Nanobody variants against a BON domain-containing protein

Target, the BON domain-containing protein from Acidihalobacter aeolianus (possibly one domain of it): MSVQWSGPAATLLSGLAARWGWSFSNRLGALQPDPDVSIYARHKAAADILAEVARQTPSDIEIRVMPGMIVLEGR

Starting nanobody (VHH), numbered sequentially along the chain: QVQLQESGGGLVQPGGSLRLSCAASGFTDSIFNMRWYRQAPGEEREFVAFINLINGRTNYADSVKGRFTISRDNGKNTLYLQMNSLKPEDTAVYFCVALSPPSGESWGQGTQVTVSS

The predicted pose of the binder on its target:
Amino acid sequence: MSVQWSGPAATLLSGLAARWGWSFSNRLGALQPDPDVSIYARHKAAADILAEVARQTPSDIEIRVMPGMIVLEGR
Amino acid sequence: QVQLQESGGGLVQPGGSLRLSCAASGFTDSIFNMRWYRQAPGEEREFVAFINLINGRTNYADSVKGRFTISRDNGKNTLYLQMNSLKPEDTAVYFCVALSPPSGESWGQGTQVTVSS
């Protein structure tokens, strides 16, 4: 898949989930700002795109994938 | 959809090694994680190993830690289970499982592993 995005990680992840008919859950605490990411991917696997998002986010934030859901959470 | 085909099972002596393969085909661009499960006759299906294709993290059942290694090729279309120091209790049908949209989990048909002297 191909993605060009610059902005909040949560917004990108929500859009990706919606593309698959999946849900998105933002579980960041009130004191954990949603990080901005800059993604330019052409003909990449979806897991590689999520890996790049994870690389650009702080180490205390995690992206978890479950059946039917993408979760953005602190850890 | 993702289709999964396991191979590499067989008969091996205790202490031996086997390498299982799981070939993924179809819409493989969206696989997020993969797992191995096993089931012996009359037993419940048991988790064996997990790999997160997003971050590369792996997890193993306690019964196989230090003996089994889950991995994938650079193309991410083939999952492996390297099984070392095999024991009779490892005898089971081994299943490959992939998580991908839209359906969630896809299961292979299984490959038989038999550890017997």

The structures and binding outcomes on this page all came from a structure prediction model, and none of them was measured in the laboratory.

1. Phe32Gly, Leu53Phe and Arg57Ala, made together, appeared strongly detrimental to binding in the prediction. In the starting design, Phe32 in CDR1 lay against the target's Trp20, Trp22, Ala46, Ala47, Leu50 and Val65. In CDR2, Leu53 only grazed the target's Ala47, while Arg57 formed a salt bridge with its Glu62. The variant had no reliable predicted pose, so its new contacts could not be read. Glycine has no side chain to cover a greasy surface and alanine has no charge to offer Glu62, so either loss may have contributed, but the three replacements were not separated. The starting design was kept.

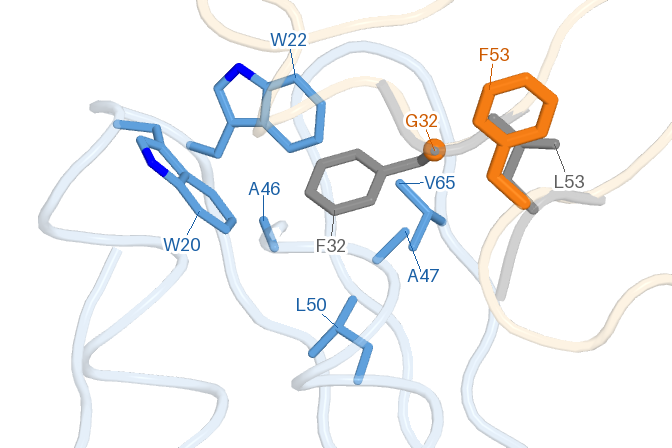
Phe32Gly and Leu53Phe near the target's Trp20, Trp22, Ala46, Ala47, Leu50 and Val65, with the variant laid onto the earlier pose; old side chains are gray, new ones orange and target residues blue. Throughout, dashed lines are the polar contacts of just the one model drawn; a bond that most other predictions lack is treated as absent in the text.

2. Ile54Ala was worth a look, because on its own it was predicted to impair binding badly. Ile54 sits in CDR2, where it packed against the target's Ala47, Leu50, Ala51 and Val65. With alanine, the model settled on no dependable placement. All four of those target residues are nonpolar, and alanine is much smaller than isoleucine, so the likely reason is lost hydrophobic contact. The starting design remained the best design so far.

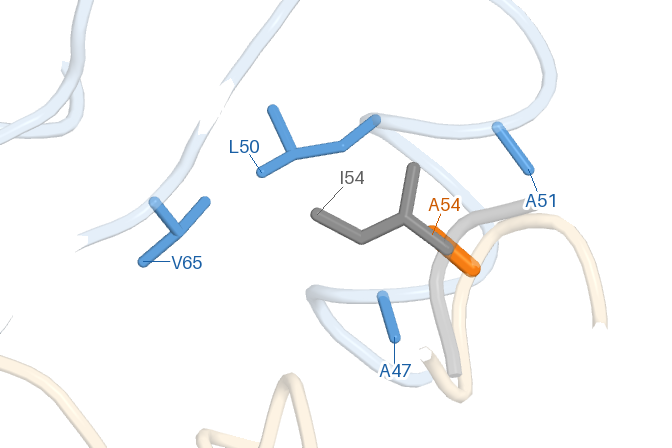
Ile54Ala near the target's Ala47, Leu50, Ala51 and Val65, with the variant laid onto the earlier pose.

3. With Pro102Thr, this binder was predicted to grip the target far worse. Pro102 is in CDR3, and its backbone hydrogen-bonded to the target's Trp22. The variant's pose was too uncertain to show whether that bond survived. Because the bond came from the backbone rather than the side chain, the contacts do not directly explain why this replacement cost so much. The starting design was kept.

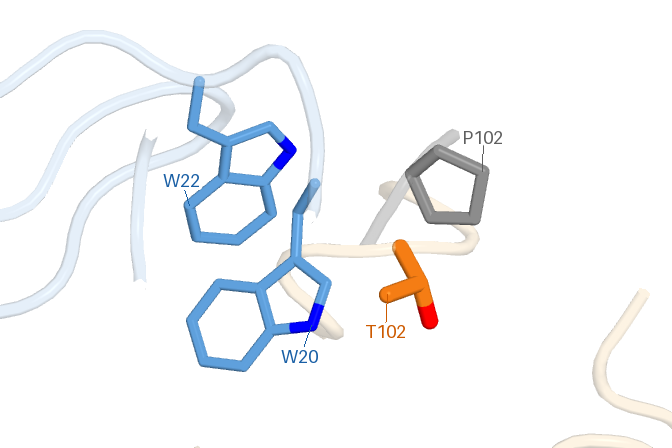
Pro102Thr near the target's Trp20 and Trp22, with the variant laid onto the earlier pose.

4. With Pro101Gly in place, predicted binding to the target was about the same as for the best design so far. Pro101, also in CDR3, packed against the target's Trp20 and Trp22, and glycine only brushed them. Next to it, Pro102 gained packing on Trp20 but lost its backbone hydrogen bond to Trp22. The new contact may have offset the losses. The result also suggests that losing the Trp22 hydrogen bond need not be ruinous by itself. The variant was not carried forward.

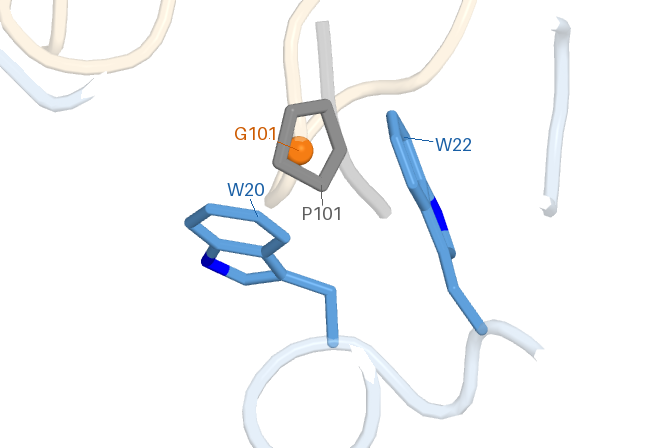
Pro101Gly near the target's Trp20 and Trp22.

5. Ile54Leu, Arg57Ser and Leu99Ile, made together, appeared inconsequential for binding overall in the model. Leu54 kept the packing on the target's Ala47, Leu50 and Ala51 but not on Val65. Ser57 had no steady contact, so the salt bridge with Glu62 was gone. In CDR3, Leu99 had packed on the target's Trp22, Val65, Met66 and Pro67, whereas Ile99 kept only Pro67. Elsewhere, the backbone bond between the binder's Asp29 and the target's Ala46 disappeared. In return, the side chain of Asn33 hydrogen-bonded to the backbone of the target's Val65, and the binder's Glu105 packed on Pro67. These gains may have balanced the losses, though no single replacement can be judged from the set. The starting design stayed in place.

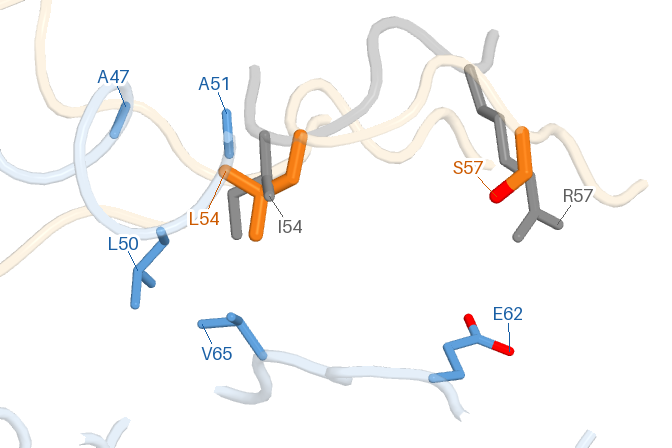
Ile54Leu and Arg57Ser near the target's Ala47, Leu50, Ala51, Glu62 and Val65.

6. The set Phe32Val, Ile54Ala and Ser103Arg was worth a look, because it was predicted to impair binding. Phe32 and Ile54 were the two hydrophobic residues covering the target's Ala47, Leu50 and Val65, while Ser103 in CDR3 had no steady contact. No trustworthy pose came out for the variant. Both hydrophobic side chains became smaller, which probably reduced coverage of that nonpolar patch. Ile54Ala had already been harmful alone, but the shares of Val32 and Arg103 are unknown. The starting design was kept.

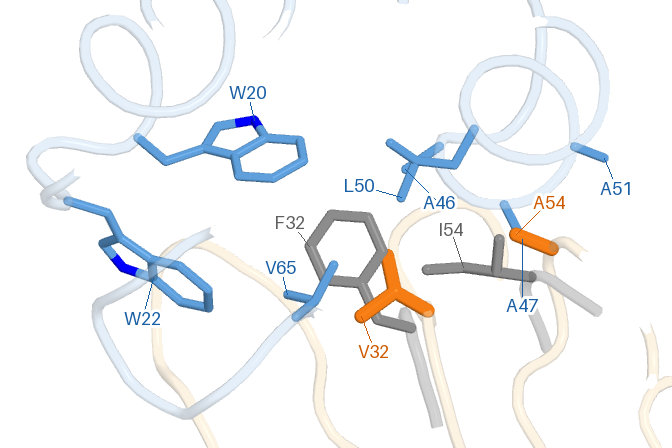
Phe32Val and Ile54Ala near the target's Trp20, Trp22, Ala46, Ala47, Leu50, Ala51 and Val65.

7. With Pro102Phe, this binder was predicted to grip the target worse. The position was the CDR3 proline whose backbone hydrogen-bonded to the target's Trp22. Phenylalanine is aromatic and could in principle suit a neighborhood with two tryptophans, yet the prediction gave no clear placement for it. Neither the small polar threonine nor this large aromatic was a good substitute for proline, and the contacts do not say why. The starting design remained the best design so far.

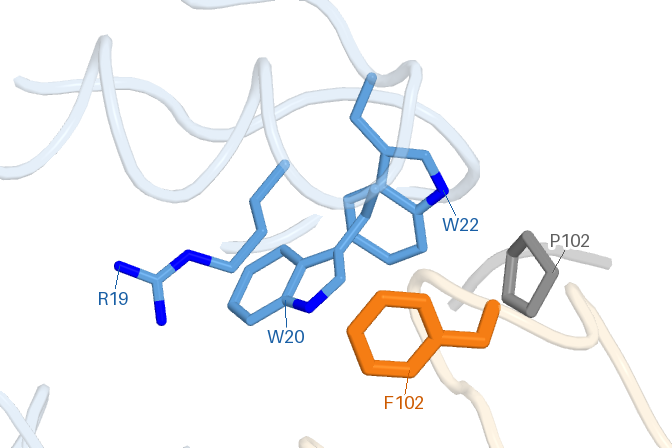
Pro102Phe near the target's Arg19, Trp20 and Trp22, with the variant laid onto the earlier pose.

8. With Asn55Leu, Arg57Gly and Ser100Asp in place, binding to the target was predicted to be far weaker than for the best design so far. Asn55 in CDR2 had no steady contact, Arg57 held the salt bridge with the target's Glu62, and Ser100 in CDR3 just touched Trp22. The variant's pose could not be trusted. Glycine cannot supply the positive charge that faced Glu62, which may have hurt, but the serine at position 57 had been tolerated in another set. The blame therefore cannot be assigned to one replacement. The starting design was kept.

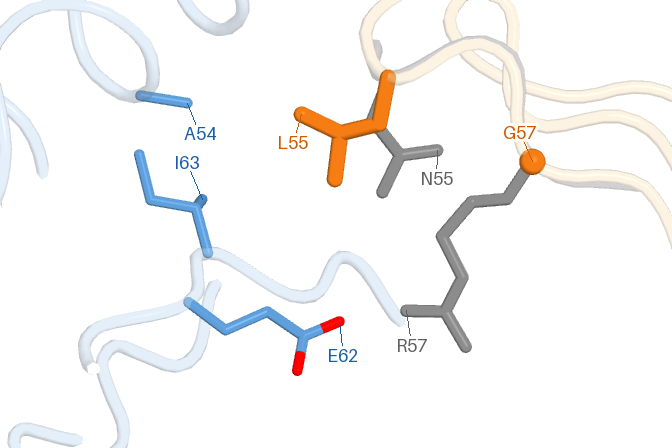
Asn55Leu and Arg57Gly near the target's Ala54, Glu62 and Ile63, with the variant laid onto the earlier pose.

9. Phe32Tyr appeared strongly detrimental to binding in the prediction, with no other change to share the blame. Phe32 was the CDR1 residue with the widest reach, touching the target's Trp20, Trp22, Ala46, Ala47, Leu50 and Val65. Tyrosine keeps the aromatic ring but adds a polar hydroxyl group, and no firm pose resulted. A likely reason is that the added polar group was unwelcome among mostly nonpolar neighbors. The starting design stayed the best design so far.

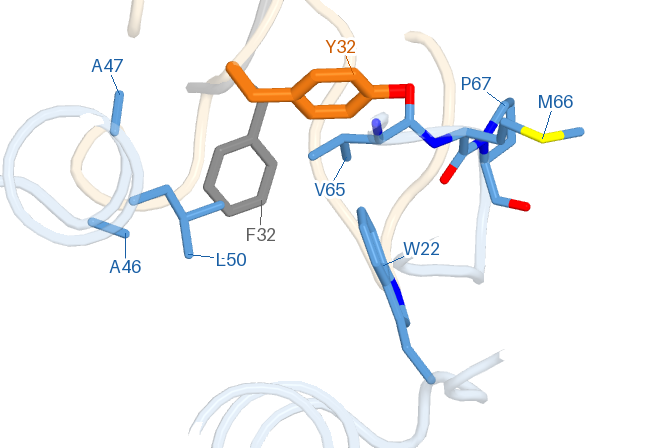
Phe32Tyr near the target's Trp22, Ala46, Ala47, Leu50, Val65, Met66 and Pro67, with the variant laid onto the earlier pose.

10. Ile54His was worth a look, because it alone was predicted to impair binding. It replaced the CDR2 isoleucine that packed on the target's Ala47, Leu50, Ala51 and Val65. The model could not place the histidine variant with confidence. Histidine is polar, so it was probably a poor match for this nonpolar group. The starting design was kept.

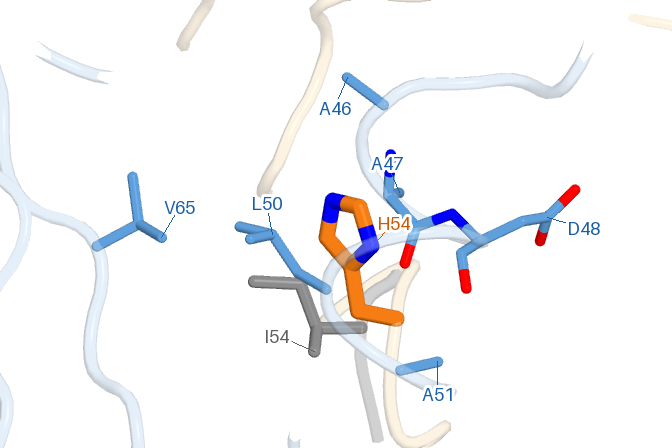
Ile54His near the target's Ala46, Ala47, Asp48, Leu50, Ala51 and Val65, with the variant laid onto the earlier pose.

11. With Leu99Ile, Ser100Phe and Pro101Leu, this binder was predicted to grip the target far worse. All three lie in CDR3. Leu99 had packed on the target's Trp22, Val65, Met66 and Pro67, Ser100 had grazed Trp22, and Pro101 had rested on Trp20 and Trp22. The new pose was too uncertain to interpret. The set made this stretch bulkier, which may have crowded the loop, but Leu99Ile had also been part of a neutral set and no replacement was tested alone here. The starting design remained in use.

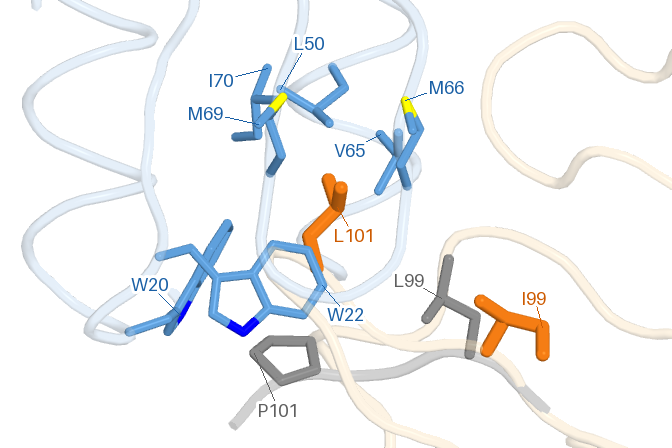
Leu99Ile and Pro101Leu near the target's Trp20, Trp22, Leu50, Val65, Met66, Met69 and Ile70, with the variant laid onto the earlier pose.

12. With Ile54Trp, Asn55Arg and Pro101Ser in place, binding to the target was predicted to be far weaker than for the best design so far. Ile54 had packed on the target's Ala47, Leu50, Ala51 and Val65, Pro101 had sat on Trp20 and Trp22, and Asn55 had made no steady contact. No reliable pose was found. Tryptophan is hydrophobic but far larger than isoleucine, so it may not have fitted the same space. The effects of the other two replacements cannot be separated from it. The starting design was kept.

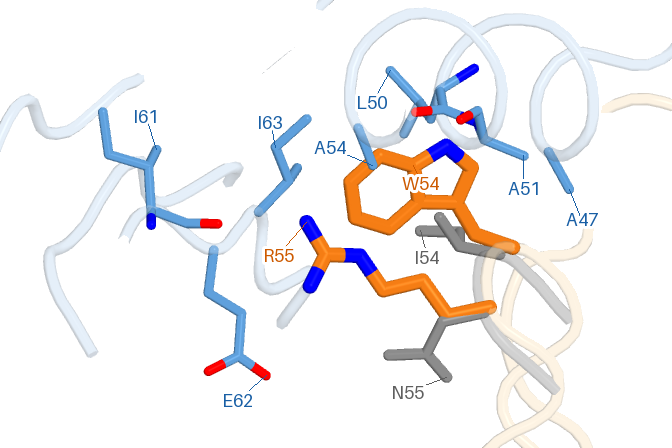
Ile54Trp and Asn55Arg near the target's Ala47, Leu50, Ala51, Ala54, Ile61, Glu62 and Ile63, with the variant laid onto the earlier pose.

13. Asn33Asp, a single replacement in CDR1, appeared beneficial to binding in the prediction. Asn33 had only just touched the target's Val65, and Asp33 made no steady contact at all. The change put a negative charge in place of a neutral polar group, but the contacts do not explain the gain. This variant became the best design so far, and Asp33 was carried forward.

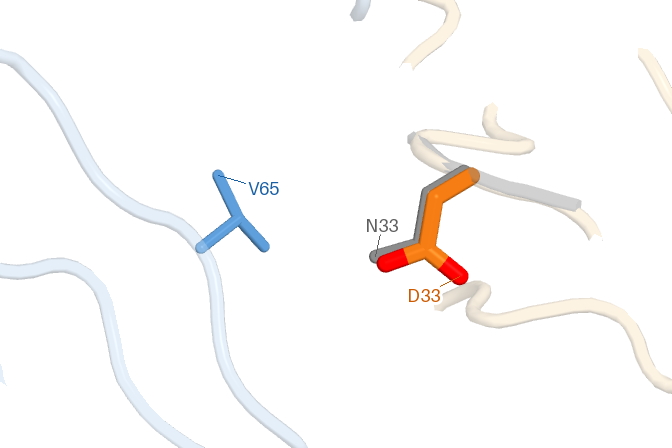
Asn33Asp near the target's Val65.

14. The set Ile31Thr, Phe32Leu and Gly104Lys was worth a look, because it was predicted to improve binding greatly. In CDR1, Thr31 brushed the target's Ala47 just as Ile31 had, and Leu32 kept every contact of Phe32 except Trp22. In CDR3, Gly104 had only skimmed Trp22, whereas Lys104 packed on the target's Gly68. Asp33 now packed on Val65, and the side chains of the binder's Arg35 and Asn52 hydrogen-bonded to the backbones of Val65 and Ile63. Ile54 lost its contacts with Ala47 and Val65. The added hydrogen bonds probably helped, but the set does not show which replacement brought them. All three were carried forward in the new best design so far.

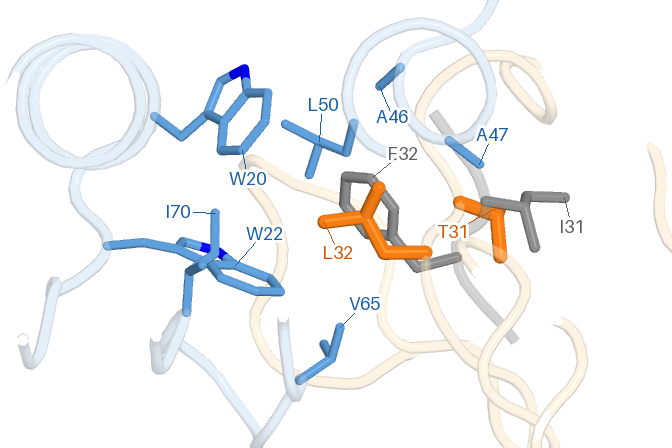
Ile31Thr and Phe32Leu near the target's Trp20, Trp22, Ala46, Ala47, Leu50, Val65 and Ile70.

15. With Lys104Gly, this binder was predicted to grip the target worse. This single replacement returned position 104 to its original residue while leaving Thr31, Leu32 and Asp33 in place. The packing on the target's Gly68 gave way to a faint touch on Trp22. The Asp33 contact with Val65 was lost, as were the side-chain hydrogen bonds from Arg35 and Asn52. Ile54 regained Ala47 and Val65, and Leu99 regained Trp22, but this evidently did not compensate. Glycine lacks the long side chain of lysine, which probably explains the lost packing. Lys104 therefore accounted for part of the earlier gain, and it was kept.

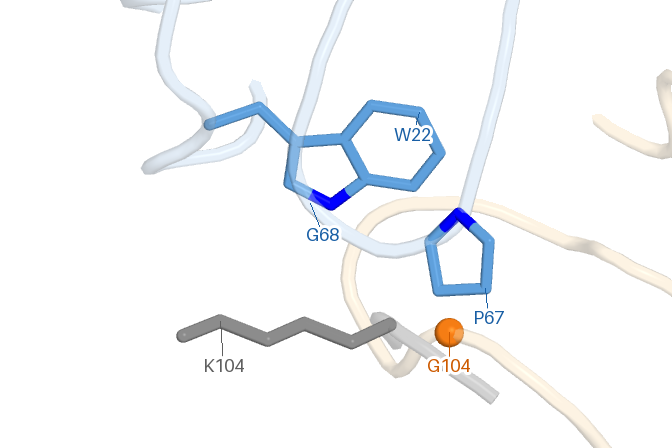
Lys104Gly near the target's Trp22, Pro67 and Gly68.

16. With Asn55Gln in place, predicted binding to the target was about the same as for the best design so far. In that design, Asn55 in CDR2 hydrogen-bonded to the target's Glu62. Gln55 packed on Ala54 and Glu62 instead, and its side chain hydrogen-bonded to the backbone of Ile63. Ile54 also regained contact with Ala47. Glutamine carries the same amide group on a longer chain, so one set of polar contacts probably stood in for another. Asn55 was retained.

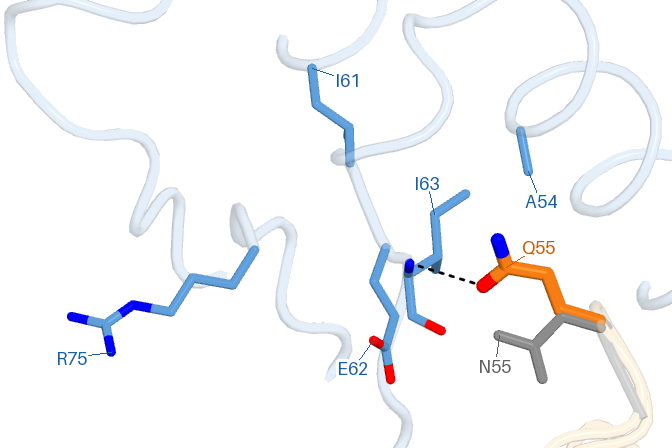
Asn55Gln near the target's Ala54, Ile61, Glu62, Ile63 and Arg75.

17. Arg57Trp appeared strongly detrimental to binding in the model, again as a single replacement. Arg57 packed on the target's Glu62 and Arg75 and made a salt bridge with Glu62, despite having a like charge close by in Arg75. The tryptophan variant had no dependable pose. Tryptophan is bulky and cannot pair with Glu62 through charge. Since serine had been tolerated here within a set, bulk may have mattered as well as the lost charge. Arg57 was kept.

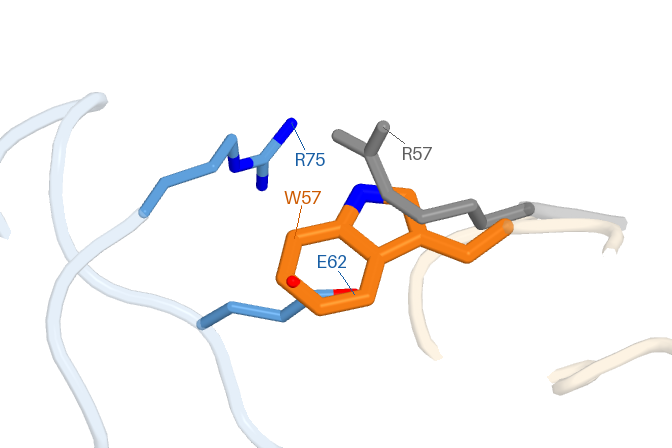
Arg57Trp near the target's Glu62 and Arg75, with the variant laid onto the earlier pose.

18. Pro101Asn was worth a look, because it alone was predicted to impair binding severely. Pro101 was still packed on the target's Trp20 and Trp22, and the asparagine variant gave no clear pose. Asparagine brings a polar side chain to two large aromatic residues, a probable mismatch. Glycine, which adds no such group, had been neutral here, although in the starting design. Pro101 stayed.

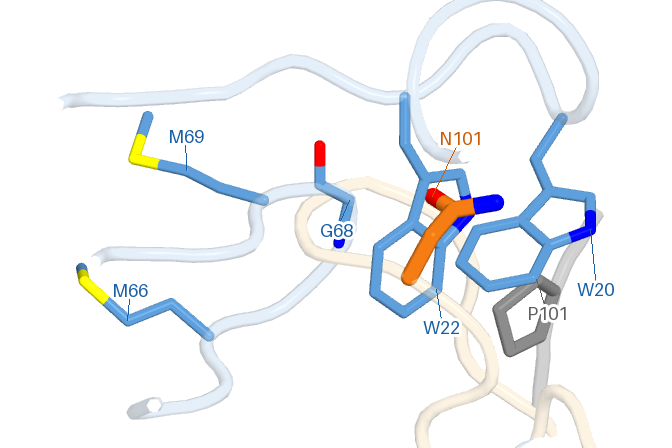
Pro101Asn near the target's Trp20, Trp22, Met66, Gly68 and Met69, with the variant laid onto the earlier pose.

19. With Ser30Arg, Leu32Gly and Ser103Arg, this binder was predicted to grip the target far worse. Leu32 had packed on the target's Trp20, Ala46, Ala47, Leu50 and Val65, while Ser30 and Ser103 had only skimmed Ala46 and Trp22. No trustworthy pose emerged. Removing the leucine side chain probably exposed part of the nonpolar patch, but the two added arginines may also have contributed. The best design so far was unchanged.

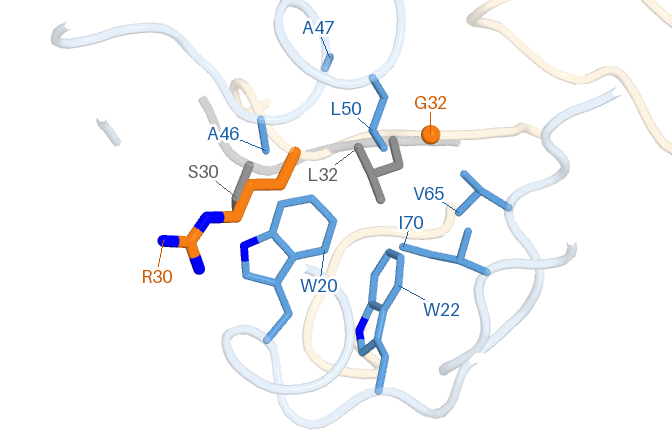
Leu32Gly and Ser30Arg near the target's Trp20, Trp22, Ala46, Ala47, Leu50, Val65 and Ile70.

The overall best was the variant carrying Ile31Thr, Phe32Leu, Asn33Asp and Gly104Lys, with predicted binding far stronger than that of the starting design.

Final sequence: QVQLQESGGGLVQPGGSLRLSCAASGFTDSTLDMRWYRQAPGEEREFVAFINLINGRTNYADSVKGRFTISRDNGKNTLYLQMNSLKPEDTAVYFCVALSPPSKESWGQGTQVTVSS

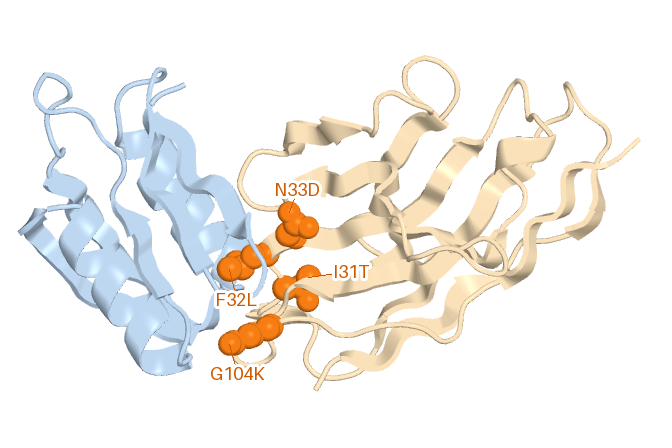
The whole final complex, with the target in pale blue, the binder in pale orange and the side chains that differ from the start shown as orange spheres.

What this target wants from a binder

The predictions favored a hydrophobic center flanked by polar contacts. At binder position 32, facing the target's Trp20, Ala46, Ala47, Leu50 and Val65, they favored a nonpolar side chain of good size. Leucine belonged to the best design, tyrosine failed alone, and glycine failed in two sets. Position 54 called for a medium-sized aliphatic residue: isoleucine served best, leucine was tolerated within a set, and alanine and histidine each failed alone.

At the edge near the target's Glu62, arginine at position 57 was the safest choice. Its salt bridge was not strictly essential, since serine passed in one set, but tryptophan failed alone. Position 55 accepted either asparagine or glutamine. Aspartate at position 33 helped for reasons the contacts leave open, and lysine at position 104 helped by a test that isolated it.

In CDR3, proline was best kept at positions 101 and 102. Glycine was neutral at 101 in the starting design, but asparagine was harmful in the improved one, and neither threonine nor phenylalanine worked at 102. Leucine at position 99 kept broad contact, while the evidence on isoleucine there was mixed and came only from sets. Arginine at position 103 appeared only in sets that did poorly, so its own effect remains unknown.

The predictions therefore favor keeping the nonpolar center filled, avoiding polar or undersized side chains there, and placing polar and charged groups around its edge.